The target is a phosphoribosyltransferase domain-containing protein from Betaproteobacteria.

Target sequence: MNFPQLLKLTDTLALKIKASGFQADAIVALTRGGWIPARLLSDGLGIRELLSIGLRYSDARRTDLVAYSLPDPMPTARKLLLVEDCLESGRSLQEAKRLLEAAGNEVRTASLYITRQTMTAPDYHVIAVATPPTFPWERPAPKP

Starting nanobody binder, numbered sequentially along the chain: EVQLVESGGGLVQAGGSLRLSCVASGINISGLTMAWYRQPPGNERDWVATIIRSQLAYADSVKGRFTVSRDNAKNTLYLQMNSLEPEDTATYYCWDHKYDIWGQGTLVTVSS

Predicted complex (target, then binder):
Amino acid sequence: MNFPQLLKLTDTLALKIKASGFQADAIVALTRGGWIPARLLSDGLGIRELLSIGLRYSDARRTDLVAYSLPDPMPTARKLLLVEDCLESGRSLQEAKRLLEAAGNEVRTASLYITRQTMTAPDYHVIAVATPPTFPWERPAPKP
Amino acid sequence: EVQLVESGGGLVQAGGSLRLSCVASGINISGLTMAWYRQPPGNERDWVATIIRSQLAYADSVKGRFTVSRDNAKNTLYLQMNSLEPEDTATYYCWDHKYDIWGQGTLVTVSS
């Protein structure tokens, strides 16, 4: 996909969120994929506060997700919009939601894409696809 | 087997203090995300306080009065409750994020 397509998808997502009546106090990007969609949604929704949360598997068996990055201070008693670019299983998004909720927040989830592997749908999405798209920021490492 | 056991509840006069304990077994709680919740009689369970890594988070209704802490050597989570008010009357529950396990609860009653 290209950047104009990304902008159109992000605008569509912003309109869905507005139509639901959910008025988030802040946007939380699930790193890394959520960073650019969250930045674009900031403008589309008029929400200036952007935070991020990062998770990784703690073991080679991929059984345990741990946070390597949290907001500091952790938001509390806020309305948060948690954002990803594309959901495969959705496990990381749901774990990030659970961590934010553990600090007393109300959390809604959004993603540009979901896939057939998505086990728990987010509160908002734009497109369901068979396979994850290649985003314009996903480039191979330069050769030395 | 992972278990959480709360203790330290009881009857206390308004303005008083209590310290609740949550002793964990079957896990090492060092570095884990853990929380206290409370369920007032006839009501839903409400969030009270959370320890996430090195950060502490509190519900607005308890900020400045309650303090969550952890003693890794005793594998115990604490809730220090000061300046108690009758609306603090509830069953208090300890919760562990990793295993999504709750304790059985300890009753706190604050008389006017």

All structures and binding outcomes here come from computational prediction, not measurement.

## Candidate 1: T33V and A57N

In the starting design, the first baseline, binder T33 (CDR1) grazes target L99, and binder A57 (CDR2) grazes target T76 and A103. One would expect the T33V/A57N variant to bind far more weakly than the baseline. No reliable pose emerges, and these light contacts do not explain the loss. Both changes are dropped.

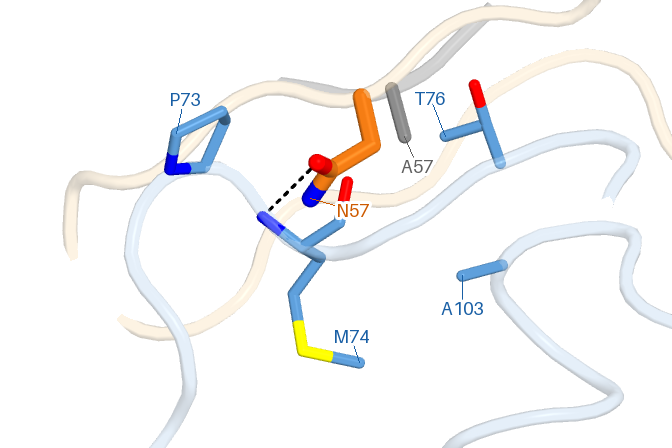
A57N near target P73, M74, T76 and A103, with the old side chain gray, the new one orange and target residues blue. In every panel, a dashed line is a polar contact in that particular model; the text goes by what most predictions agree on, which may be fewer bonds.

## Candidate 2: I52L and H97Y

Binder I52 (CDR2) rests against target L70 and M74. Binder H97 (CDR3) hydrogen-bonds to target E95, contacts R98 and L99, and bonds to R98 through its own backbone. With I52L and H97Y in place, the binder is predicted to fall far short of the baseline. Its placement becomes uncertain. Either altered branching or a larger ring could disturb the fit, and neither change is kept.

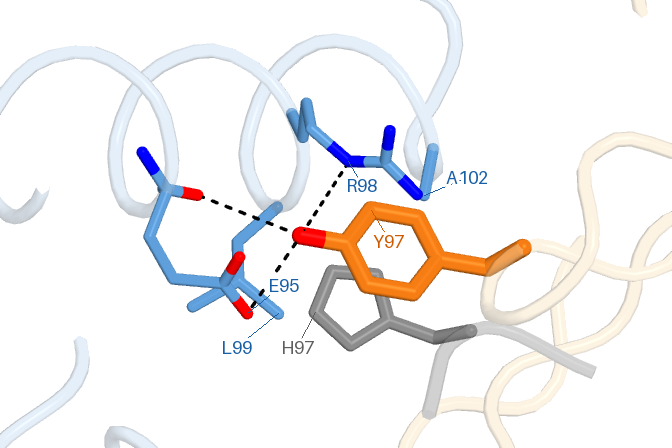
H97Y beside target E95, R98, L99 and A102.

## Candidate 3: T33I and D100E

Binder T33 lies lightly against target L99, as binder D100 (CDR3) does against target R98. The prediction for T33I with D100E is much worse binding. There is no dependable pose to show whether either larger side chain crowds the interface, and the baseline stands.

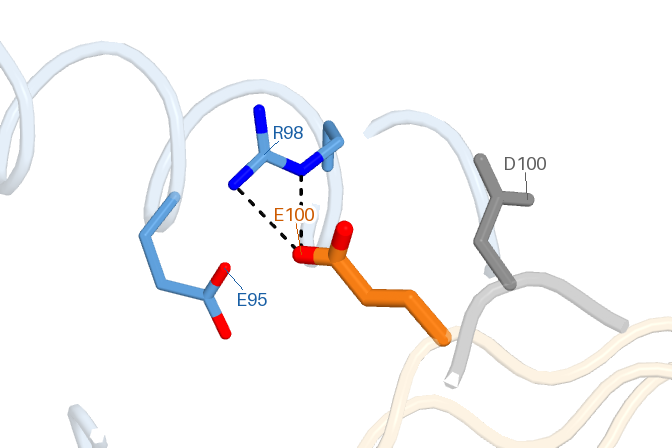
D100E near target E95 and R98.

## Candidate 4: R53M

Binder R53 (CDR2) leans on target L70. With R53M, the modelled association improves. M53 contacts target A67 as well as L70, while binder I52 shifts from target M74 to L99. Methionine's flexible, nonpolar chain may suit these neighbors in this background, though the shift at I52 could also contribute. This candidate becomes the baseline.

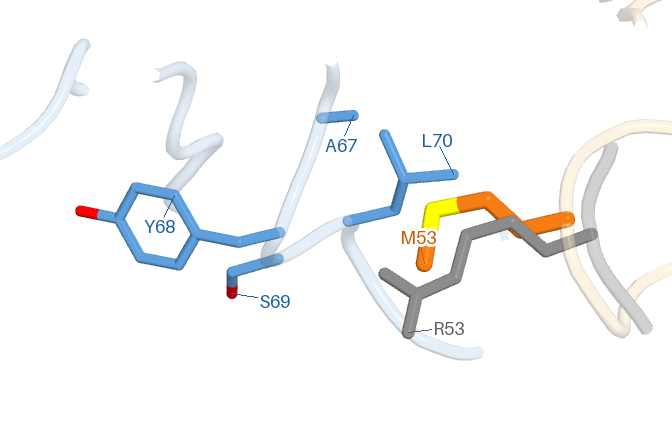
R53M beside target A67, Y68, S69 and L70.

## Candidate 5: K98Y and D100E

In CDR3, binder K98 just reaches target D64, and binder D100 just reaches target R98. One would expect K98Y with D100E to weaken binding greatly. The model finds no convincing pose. Both original residues face opposite charges, which removing one charge and extending the other might upset. The pair is discarded.

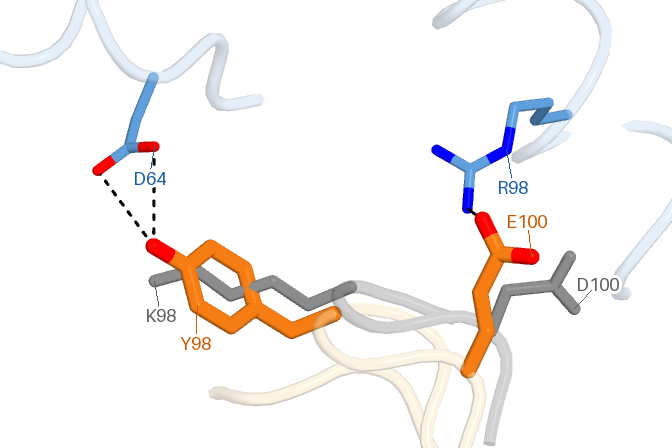
K98Y and D100E with target D64 and R98.

## Candidate 6: T50E and D100P

Binder T50 (CDR2) sits against target A102 and hydrogen-bonds to its backbone, while binder D100 skims target R98. With T50E and D100P, the binder is predicted to underperform the baseline badly. No clear pose remains. Glutamate cannot replace threonine's hydroxyl as a hydrogen-bond donor, and proline may distort CDR3, so either could be responsible. Neither is retained.

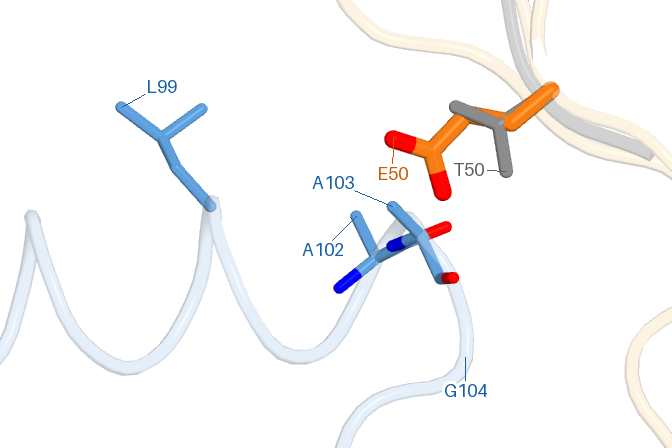
T50E, overlaid on the baseline pose, near target L99, A102, A103 and G104.

## Candidate 7: T33E and T50P

Binder T33 brushes target L99 and A102, and binder T50 holds the A102 backbone. Computed binding for T33E with T50P is far worse, with no trustworthy pose. Proline removes the hydroxyl and constrains the chain, while glutamate brings charge toward nonpolar residues. Either might matter, and the baseline is unchanged.

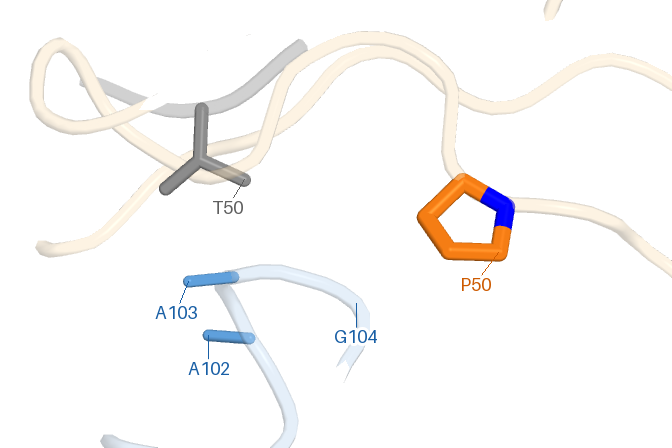
T50P, overlaid on the baseline pose, near target A102, A103 and G104.

## Candidate 8: I52V and Q55W

Binder I52 now contacts target L70 and L99. Binder Q55 (CDR2) hydrogen-bonds to the backbone of target P71 and M74 and lies against D72. With I52V and Q55W, the predicted association deteriorates sharply. The binder has no settled position. Tryptophan probably cannot reproduce the amide's bonds to this target loop, and valine may also leave a gap. Both are dropped.

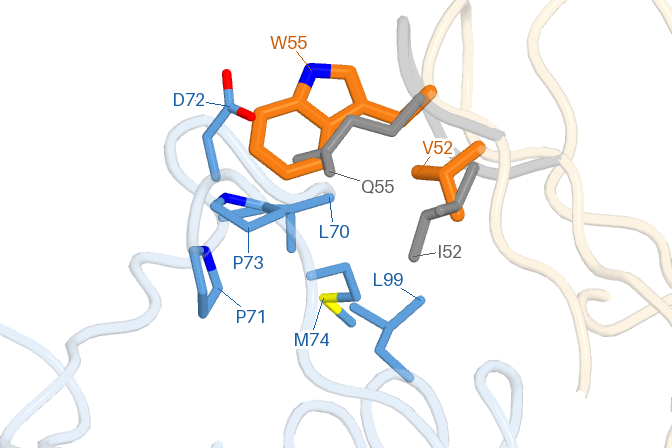
Q55W and I52V, overlaid on the baseline pose, with target L70, P71, D72, P73, M74 and L99.

## Candidate 9: H97Y

Binder H97 hydrogen-bonds to target E95 and R98 and lies against R98 and L99. One would expect the H97Y variant to bind about as tightly as the baseline. Y97 keeps bonds to both charged residues, adds bonds to the backbone of target E95 and L99, and packs against E95 and A102 too. Binder M53 loses target A67.

The extra contacts bring no net predicted gain, and the change is not kept here. Its tolerance points to I52L as the likelier problem in candidate 2, although that baseline differs.

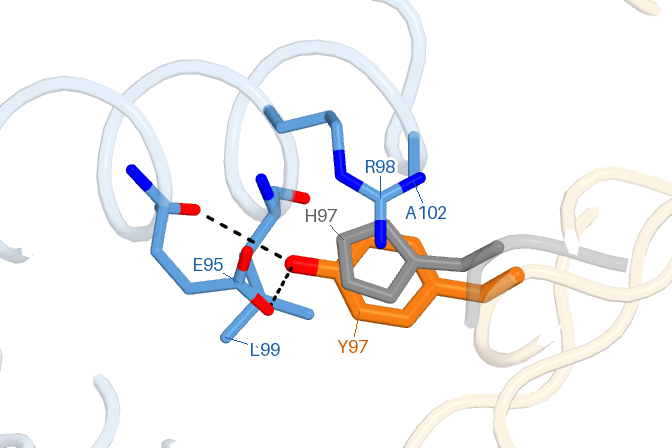
H97Y with target E95, R98, L99 and A102.

## Candidate 10: T33E and Y58H

Binder T33 makes marginal contact with target L99 and A102, as binder Y58 (CDR2) does with target T76. With T33E and Y58H, the binder is predicted to trail the baseline by a wide margin. No pose is credible, and the pair is rejected. Repeated losses involving T33 suggest that it matters more than its contacts imply, but it never changes alone.

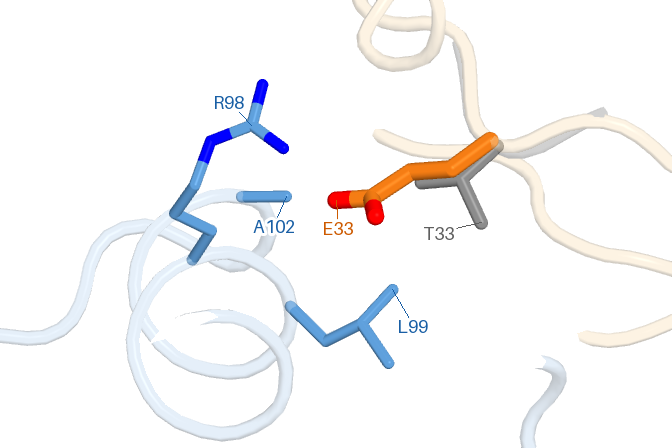
T33E, overlaid on the baseline pose, near target R98, L99 and A102.

## Candidate 11: A57L and H97Y

Binder A57 only grazes target T76 and A103, while binder H97 engages target E95, R98 and L99. The prediction for A57L with H97Y is better binding. L57 fits against target M74, T76 and A103, and Y97 keeps the same partners as histidine. Binder I52 loses target L99, and binder M53 loses target A67.

Since H97Y alone is neutral on this baseline, the gain probably comes from leucine meeting a largely nonpolar patch, perhaps in concert with tyrosine. Both changes enter the baseline.

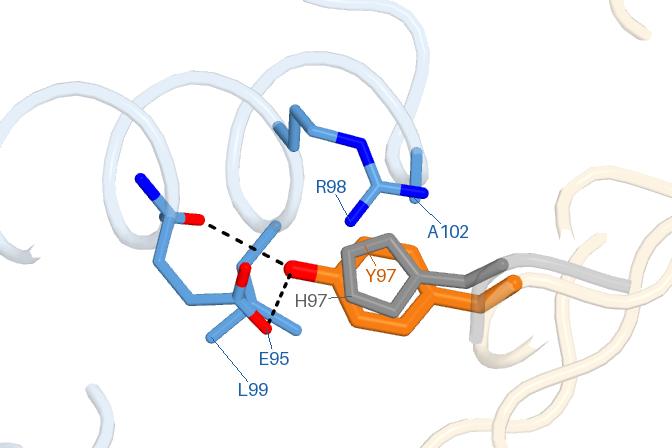
H97Y among target E95, R98, L99 and A102.

## Candidate 12: L32H and L57P

Binder L32 (CDR1) has no consistent target contact, whereas binder L57 touches target M74, T76 and A103. With L32H and L57P, the modelled association improves. H32 also makes no lasting contact, and P57 retains only A103, so contacts do not explain the gain. Either change might act through the binder's own conformation. Both are carried forward.

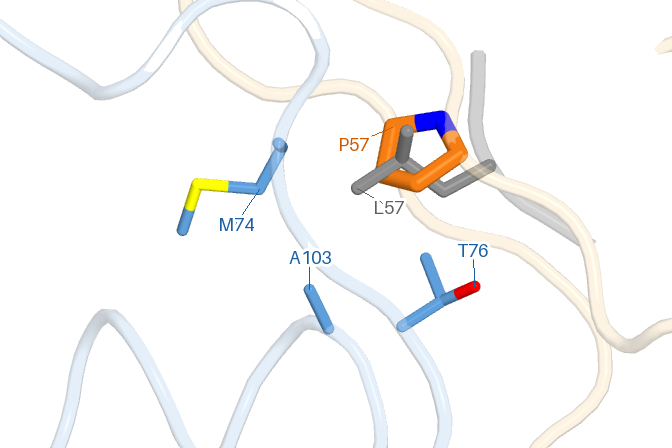
L57P beside target M74, T76 and A103.

## Candidate 13: M53R

Binder M53 now rests only on target L70. One would expect M53R, which restores the starting residue, to bind about as tightly as the baseline. R53 keeps L70 and hydrogen-bonds to the backbone of target A67. Methionine's earlier advantage thus seems to depend on context, with a long polar side chain serving equally well here. M53 stays.

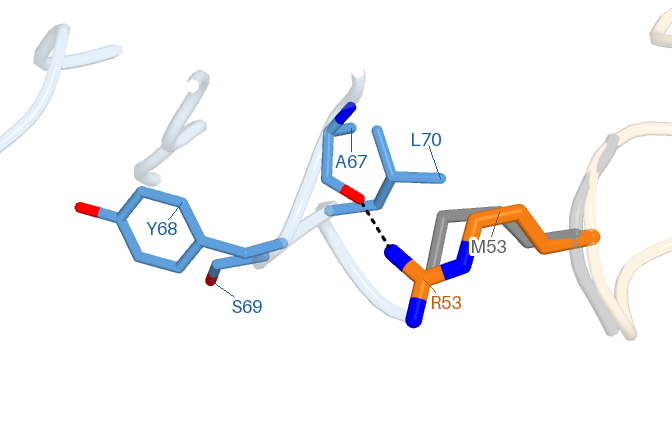
M53R beside target A67, Y68, S69 and L70.

## Candidate 14: M53Q and P57V

Binder M53 contacts target L70, and binder P57 contacts target A103. With M53Q and P57V in place, the binder is predicted to outbind the baseline. Q53 keeps L70 and hydrogen-bonds to the target A67 backbone, while V57 settles against target T76. Arginine makes a bond to the same backbone without a gain, so that bond alone is an unlikely explanation. The two changes cannot be separated, and both join the baseline.

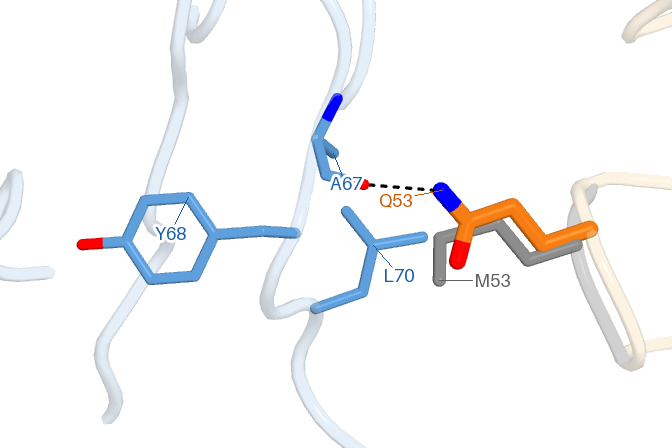
M53Q beside target A67, Y68 and L70.

## Candidate 15: Q55D and V57A

Binder Q55 bonds to the backbone of target P71 and M74 and nestles against D72, P73 and M74. Binder V57 touches target T76. Computed binding for Q55D with V57A is far worse, and no reliable pose forms. Earlier baselines accommodate A57, making aspartate the stronger suspect: it is shorter than glutamine, lacks its donor group and may repel target D72. Neither change is kept.

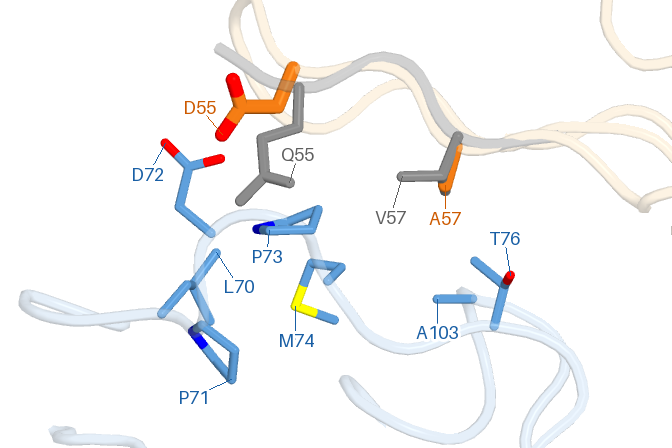
Q55D and V57A, overlaid on the baseline pose, with target L70, P71, D72, P73, M74, T76 and A103.

## Candidate 16: Q55R and Y58L

Binder Q55 grips the target loop from P71 to M74, and binder Y58 skims target T76. With Q55R and Y58L, the predicted association deteriorates. R55 keeps the P71 bond and D72 contact but loses P73 and M74, while L58 still only skims T76. Binder I52 also loses target M74, and binder V57 gains target A103. Arginine may be too long for the loop, though Y58L could contribute. Both are dropped.

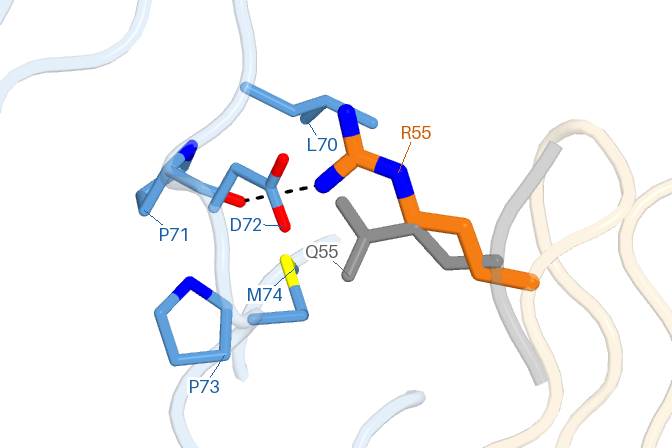
Q55R beside target L70, P71, D72, P73 and M74.

## Final design

Candidate 14 is the best overall, carrying L32H, R53Q, A57V and H97Y relative to the start. It is predicted to bind far better than the starting design, with a confidently modelled interface.

Final sequence: EVQLVESGGGLVQAGGSLRLSCVASGINISGHTMAWYRQPPGNERDWVATIIQSQLVYADSVKGRFTVSRDNAKNTLYLQMNSLEPEDTATYYCWDYKYDIWGQGTLVTVSS

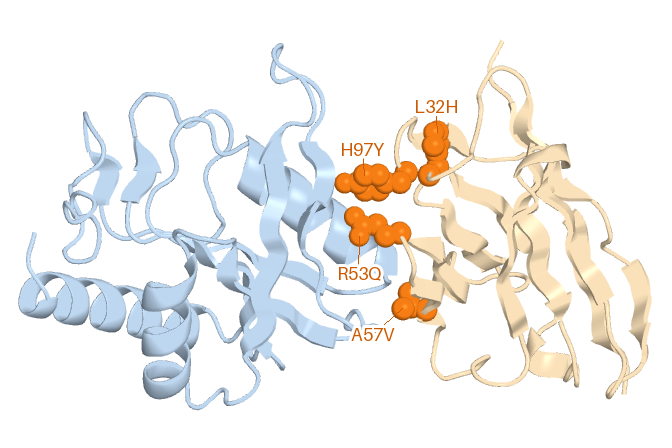
The whole final complex, with the target pale blue, the binder pale orange and side chains that differ from the start as orange spheres.

The predictions favor a binder that pairs backbone hydrogen bonds with close nonpolar packing. Around target A102, binder W47, T50 and W95 persist from start to finish: the tryptophans supply broad packing surfaces, and W47 and the small, polar T50 bond to the A102 backbone. A polar aromatic residue at binder position 97, histidine or tyrosine, suits the helical face formed by target E95, R98 and L99.

Along the target loop, the predictions favor binder I52 against L70 and M74, and the neutral amide of binder Q55 bridging the P71 and M74 backbone. Binder position 53 accepts long side chains that lie on target L70, whether methionine, arginine or glutamine. Leucine, proline and valine at binder position 57 each appear in improved designs, suggesting a nonpolar preference near target T76 and A103.

The predictions discourage bulky or charged replacements for binder Q55, glutamate or proline at binder position 50, and changes to binder T33, I52, Y58, K98 or D100. These cautions all come from paired changes, so individual blame remains uncertain.